A glycine, the residue with no side chain, leaves a shallow patch on one helix of the target, a bacterial MarR family transcriptional regulator. A 78-residue minibinder with three helices is modelled across this patch and the surface around it.

Target sequence: MKANLDHDTLAADLALAVGTLIRRMRSAASTDTADLSLTQRSVLTRLEKEGPATAAELARAEGVKPQSMGTIVATLEQMGMIERKAHPSDGRQVVIQLTADGLVRRREAKDAKMSWLSAAMARLPLEEQKTLLAASDIIKRLAEQS

Starting binder: SNLTPEEIVARLFQAASPIMLYKARKGDKAFIAYAKDLFGDDDDDYDADDDIDSEEGLAALVAYLRRKLDQLYADLFD

Folding the sequences together gives this model.
């Protein structure tokens, strides 16, 4: 029997399926932080990983205008996710950092997404779980060829 | 060789992202709309109505989508 797969269709179907799964994972976030925009989340991720930063540094990193970052920062501060501190070497500048509560709420939101994903995979027949694992290994091999 | 569900999906996302960018580079409007939908409502400055029929507009869109896909990966898996 001839197994004839259209490779462009296969690639497109993979991308659409993954995107659909990702969309569902995002909707599984806790109600506490469910409505944050991607840019707001990216700011929080950057502060967690890279530490305190000025609004100007964040605006450049996120590719937004300073006025837009000012609004983002104000919203996150109002929610208690971040706080402002005087810049350690230039007292006229302020740095922005995660609050302890902000870090906890971020970890809770991540846990909700991953709990949903783990539960969803556990409900699959075992053979389908094995198929997903095998697919991830194939993808790793494809990436290593490039 | 036991992967967590998170690790499995992270690998799948890393495979899907270049495909999405390739389809966007070809100007596939349905796929571009699909890729933008993954980000949800966003408060950045990109004008979603930019003219993608020009080389410059399409290049700007592809750069934007690359940045958003990187941000989305970090949000989910970092």
């Amino acid at each position: 029997m001839k197994a004839n797969l259209d490779h462009d269709t296969l690639a497109a179907d993979l991308a659409l399926a993954v995107g659909t799964l990702i969309r569902r994972m995002r909707s599984a976030a806790s109600t506490d932080t469910a409505d944050l925009s991607l840019t707001q989340r990216s700011v929080l991720t950057r502060l967690e990983k890279e530490g305190p930063a000025t609004a100007a540094e964040l605006a450049r990193a996120e590719g937004v205008k300073p006025q837009s970052m000012g609004t983002i920062v104000a919203t996150l501060e109002q929610m208690g996710m971040i706080e402002r501190k005087a810049h350690p070497s230039d007292g006229r500048q302020v740095v922005i950092q995660l609050t302890a509560d902000g870090l906890v709420r971020r970890r809770e939101a991540k846990d909700a997404k991953m709990s949903w994903l783990s539960a969803a995979m556990a409900r699959l027949p075992l053979e389908e779980q094995k198929t997903l694992l095998a697919a991830s290994d194939i993808i790793k091999r494809l990436a290593e060829q490039s | 060789s036991n992967l967590t569900p998170e690790e499995i999906v992270a690998r799948l996302f890393q495979a899907a992202s270049p495909i999405m960018l390739y389809k966007a580079r070809k100007g596939d409007k349905a796929f571009i709309a699909y890729a933008k939908d993954l980000f949800g409502d966003d408060d950045d400055d990109y004008d979603a109505d930019d003219d993608i029929d020009s080389e410059e507009g399409l290049a700007a869109l592809v750069a934007y989508l690359r940045r958003k896909l990187d941000q989305l990966y970090a949000d989910l898996f970092d």

Every structure and outcome here is computed rather than measured. Each variant is compared with the baseline, the best design up to that point.

Q: After D43→M, how well does this binder bind?

A: Probably less well than before. In the loop after helix 2, D43 hydrogen-bonds to target S37 and touches target I72, whereas methionine finds no lasting partner. Binder D42 gains contacts, including a salt bridge to target R26, but the backbones of binder L38 and F39 lose their hydrogen bonds to that arginine. The aspartate may help position the loop, and it stays.

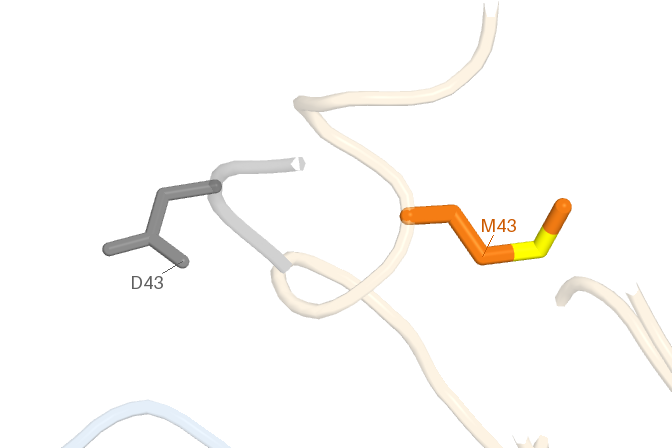
D43→M, with the old binder laid onto the new pose, the old side chain gray and the new orange; target residues, blue in close-ups, are too distant to appear. Throughout, dashed lines are the polar contacts of just the one model drawn; the description keeps to bonds found in a majority of the models.

Q: Is P5→I a help, a hindrance, or neither for binding the target?

A: A predicted hindrance. Near the start of helix 1, P5 rests against target L117, S118 and M121. Isoleucine loses S118, and binder R11 lets go of target S136. Proline's compact ring may seat this end of the helix better than a branched side chain does.

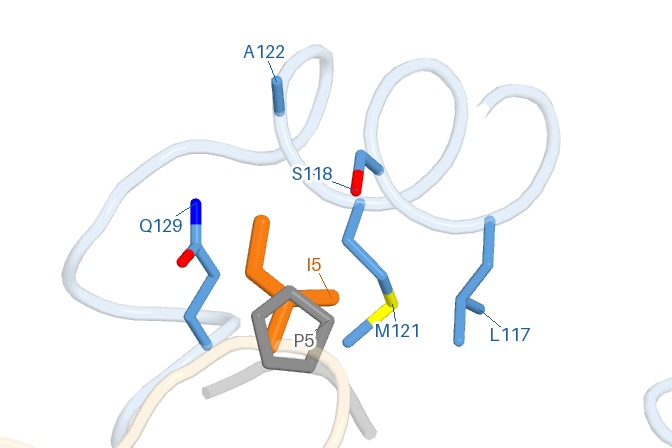
P5→I beside target L117, S118 and M121.

Q: What would you expect D75→P to do to the strength of binding, if anything?

A: It is predicted to weaken it greatly. D75, in helix 3, lies against target R41 and forms a salt bridge with target K113. The variant cannot be placed reliably on the target, so its contacts are unknown. Proline removes the charge and lacks the backbone NH a helix uses for hydrogen bonding; either could contribute.

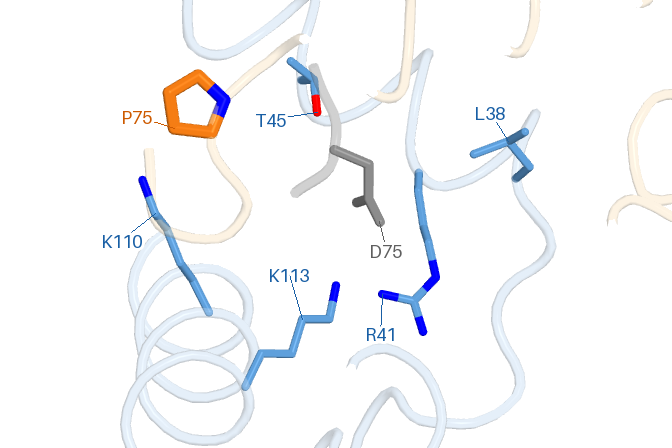
D75→P laid onto the earlier design's pose, near target R41, K110 and K113.

Q: Does A15→L make a better or a worse binder?

A: Neither; predicted binding stays comparable. This helix 1 alanine touches target I139, and leucine reaches target L14 as well. Meanwhile, binder R11 loses its salt bridge to target D137. The gain and loss may offset each other, and the baseline keeps alanine.

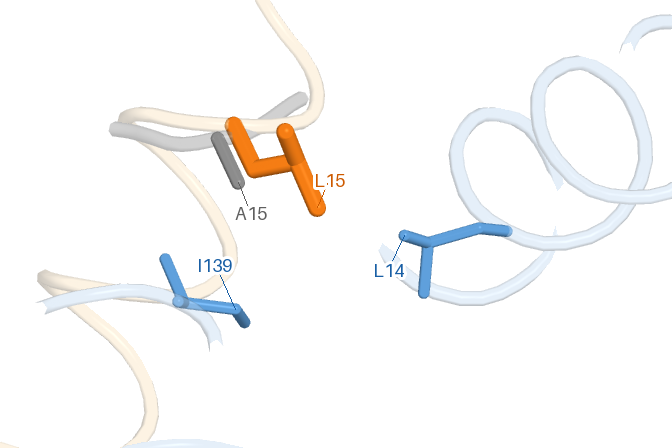
A15→L beside target L14 and I139.

Q: How well does the binder bind after M20→W?

A: About as well as before, by prediction. M20, in helix 1, touches target A15. Tryptophan keeps that contact, hydrogen-bonds to the same residue's backbone and spreads over target V18 and G19. Contacts also appear elsewhere, while binder L72 parts from target I22. There seems to be room for a large ring but no net reward, so methionine stays.

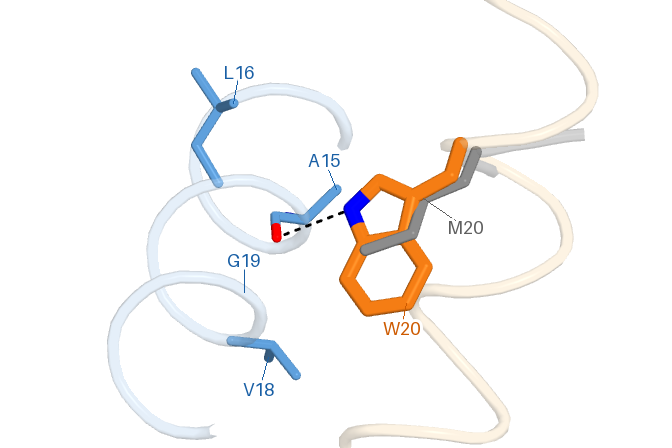
M20→W beside target A15, L16, V18 and G19.

Q: What is your verdict on Y34→F: a help, a hindrance, or neither?

A: A predicted help. Y34, in helix 2, lies over target L16, G19 and R23, with hydrogen bonds to target T20 and the backbones of L16 and T20. Phenylalanine lacks the hydroxyl and loses those bonds, but still covers L16 and G19. Burying a hydroxyl means stripping away its water, a cost these bonds may not have repaid. This variant becomes the baseline.

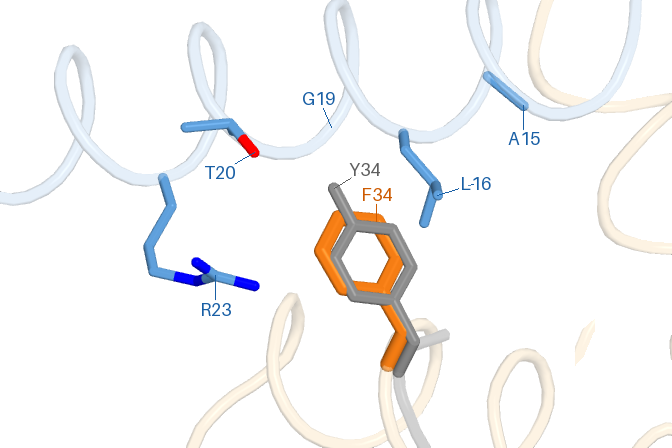
Y34→F beside target L16, G19, T20 and R23.

Q: What, if anything, should A10→S do to binding strength?

A: Probably nothing. Neither side chain at this helix 1 position makes a persistent contact with the target, so the added hydroxyl appears to have little to offer. The baseline is unchanged.

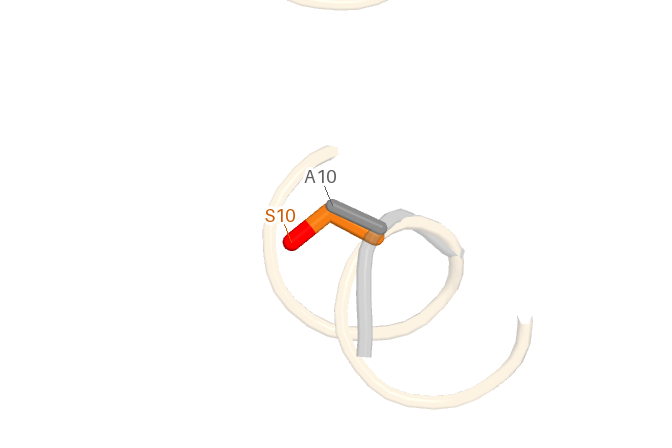
A10→S, with no target residue near enough to draw.

Q: Does M20→Q turn this into a better or a worse binder?

A: A far worse one, by prediction. Methionine touches target A15, while the glutamine variant yields no trustworthy placement from which to read contacts. Glutamine is close to methionine in size, and the bulkier tryptophan is tolerated on the earlier baseline, so polarity is the likelier problem. An amide would be poorly satisfied against this nonpolar patch.

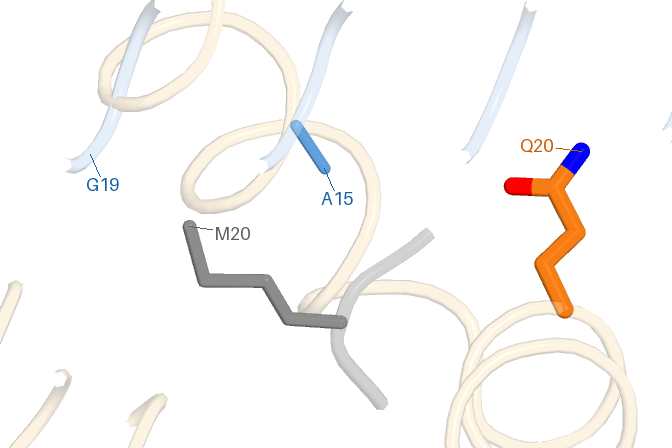
M20→Q laid onto the earlier design's pose, near target A15 and G19.

Q: With D42→N, how well does the binder bind?

A: Probably about as well as before. In the loop, D42 touches target L38 and hydrogen-bonds to the side chain and backbone of target T39. Asparagine only grazes target S37. Those hydrogen bonds apparently add little, perhaps because water can replace them. The mutation is not kept.

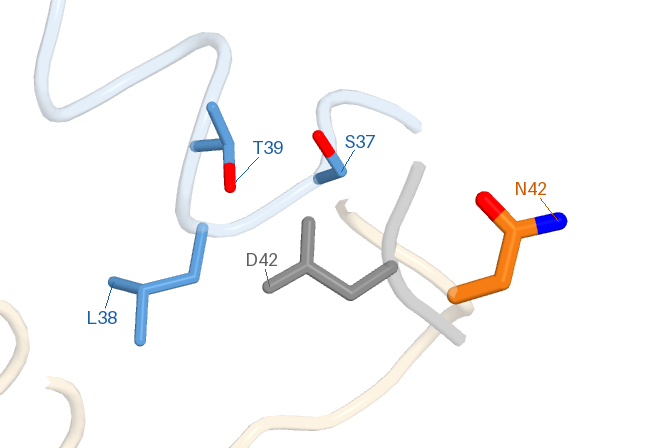
D42→N beside target S37, L38 and T39.

Q: Does D70→S help binding, hinder it, or neither?

A: Neither, in the prediction. Position 70, in helix 3, does not consistently touch the target with either residue, and its charge seems dispensable. The baseline retains aspartate.

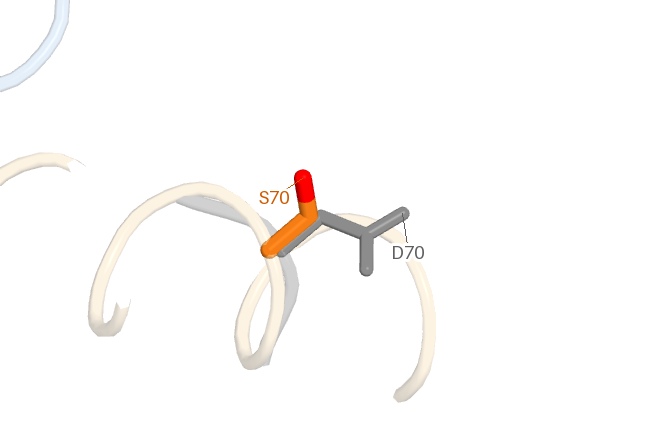
D70→S, with no target residue within drawing distance.

Q: What effect would you expect from D45→E on the strength of binding?

A: Probably none. The loop residue D45 touches target V64 and K65 and hydrogen-bonds to target S68 and the K65 backbone. The longer glutamate stays against K65 but exchanges the other contacts for a salt bridge with it. The trade looks even and is not carried forward.

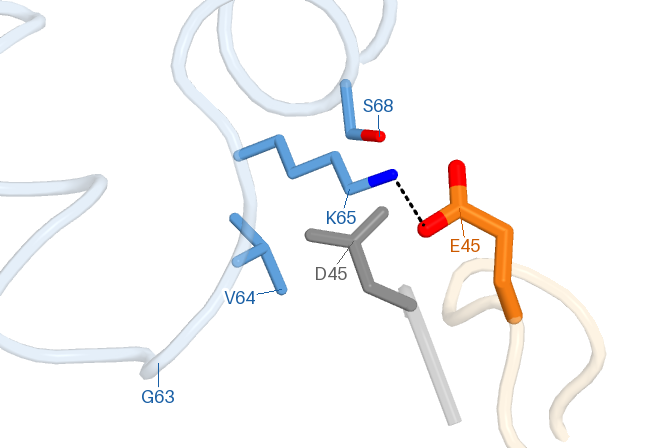
D45→E beside target V64, K65 and S68.

Q: Is the binder better or worse with D75→L?

A: It is predicted to be worse. In this baseline, D75 forms salt bridges with target R41 and K113. Leucine still leans on R41 but can form neither bridge. Because leucine suits helices, its setback suggests that the negative charge matters, with proline's larger penalty perhaps reflecting added backbone strain.

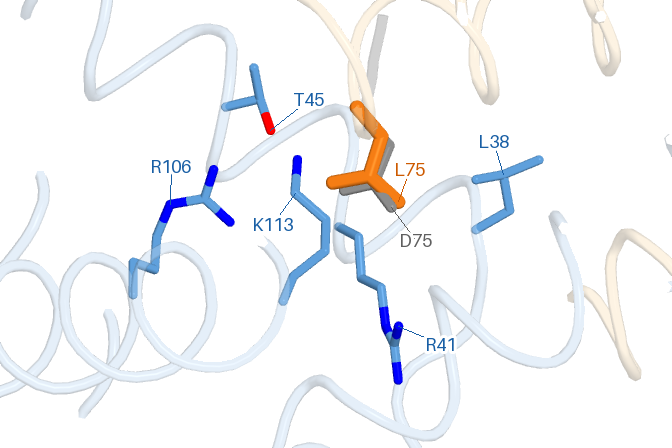
D75→L beside target R41, T45 and K113.

Q: After L38→W in the binder, how well does it bind?

A: Probably less well than before. This helix 2 leucine sits against target G19 and R23, and its backbone hydrogen-bonds to target R26. Tryptophan adds target I22, but both it and binder F39 lose their backbone bonds to R26. Farther away, binder V9 leaves target L21 and binder D45 leaves target V64. The large ring may push the binder out of its fit.

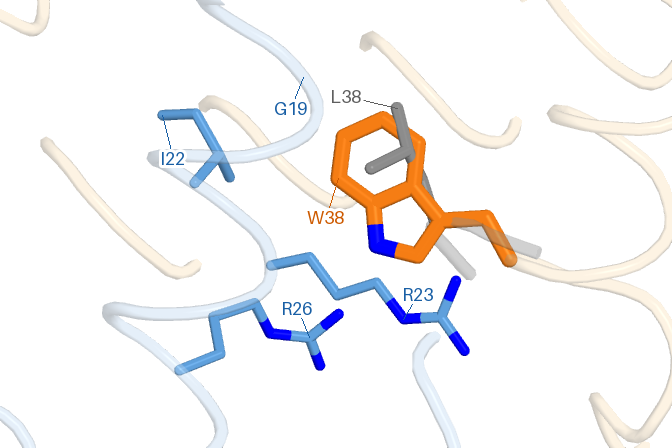
Binder L38→W beside target G19, I22, R23 and R26.

Q: Would you call F39→V a help, a hindrance, or neither?

A: A help, according to the prediction. F39, in helix 2, touches target L38 and makes a backbone hydrogen bond to target R26. Valine keeps only the L38 contact, so the contacts do not explain the gain, though a smaller side chain may fit more easily. The mutation joins Y34→F in the baseline.

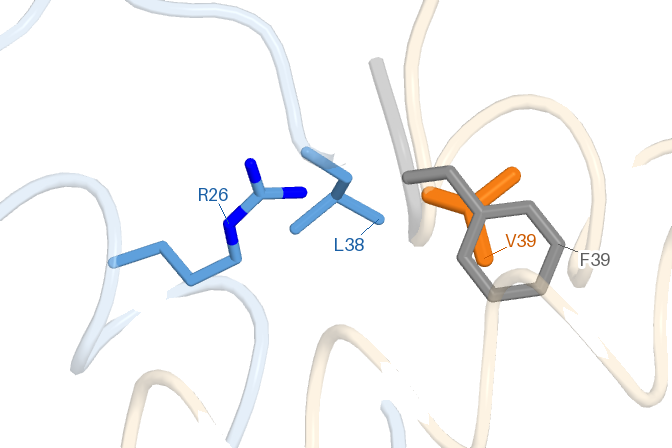
F39→V beside target R26 and L38.

Q: On this new baseline, what would you expect D45→E to do to binding strength?

A: Probably nothing. This time glutamate preserves the contacts with target V64 and K65, including the backbone hydrogen bond, and loses the bond to target S68. Either acid appears to serve in the loop, and aspartate stays.

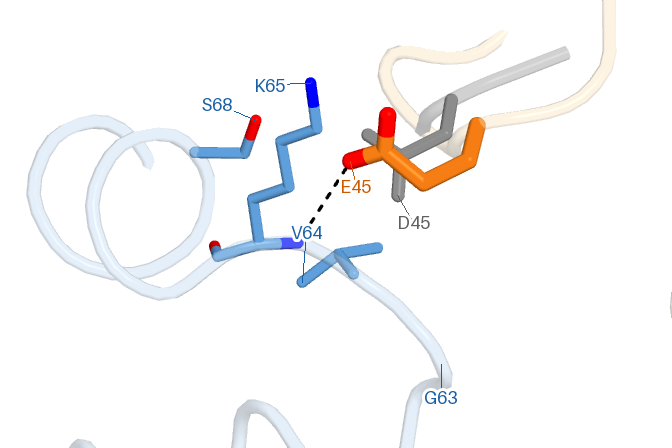
D45→E beside target G63, V64, K65 and S68.

Q: Does D42→E give a better or a worse binder?

A: Neither; the two are computed to be comparable. D42 now hydrogen-bonds to target S37 and T39, while glutamate merely brushes S37. As with asparagine, losing these bonds seems to cost little. The baseline stands.

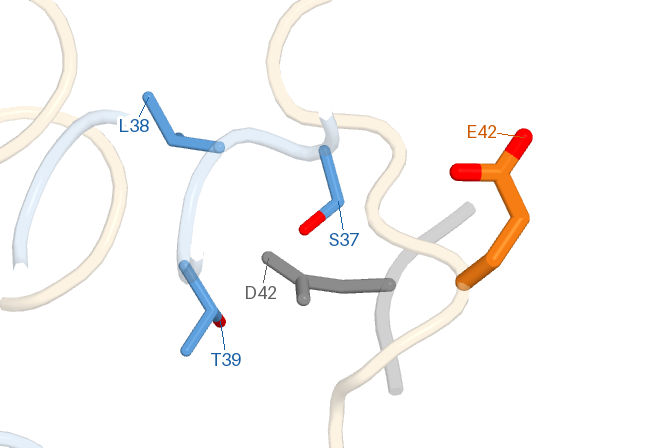
D42→E beside target S37, L38 and T39.

The best design overall carries Y34→F + F39→V. It is predicted to bind better than the starting binder, and its interface is modelled with confidence.

Final binder: SNLTPEEIVARLFQAASPIMLYKARKGDKAFIAFAKDLVGDDDDDYDADDDIDSEEGLAALVAYLRRKLDQLYADLFD

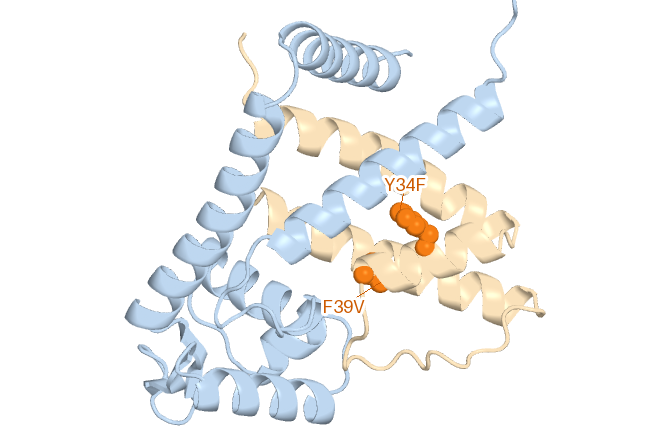
The whole final complex, with the target pale blue, the binder pale orange and the side chains that differ from the start as orange spheres.

Against this target, the predictions favor a largely nonpolar face with well-placed acids beside it. In helix 1, binder P5, I8, V9 and L12 cover a surface that includes target V18, L21, L117, M121, L133 and I139. Of those binder positions only 5 is tested, and proline is preferred to isoleucine. Around target A15 and G19, the favored binder residues are methionine or tryptophan at 20, phenylalanine at 34 and leucine at 38. Valine at binder position 39 suits target L38, and aspartate at 75 pairs with target R41 and K113. In the binder's loop, D43 is worth keeping, while 42 and 45 accept similar polar residues.

The predictions argue against a polar amide at binder position 20, a hydroxyl on the ring at 34, bulky aromatics at 38 or 39, and nonpolar replacements for the acids at 43 and 75, above all proline at 75.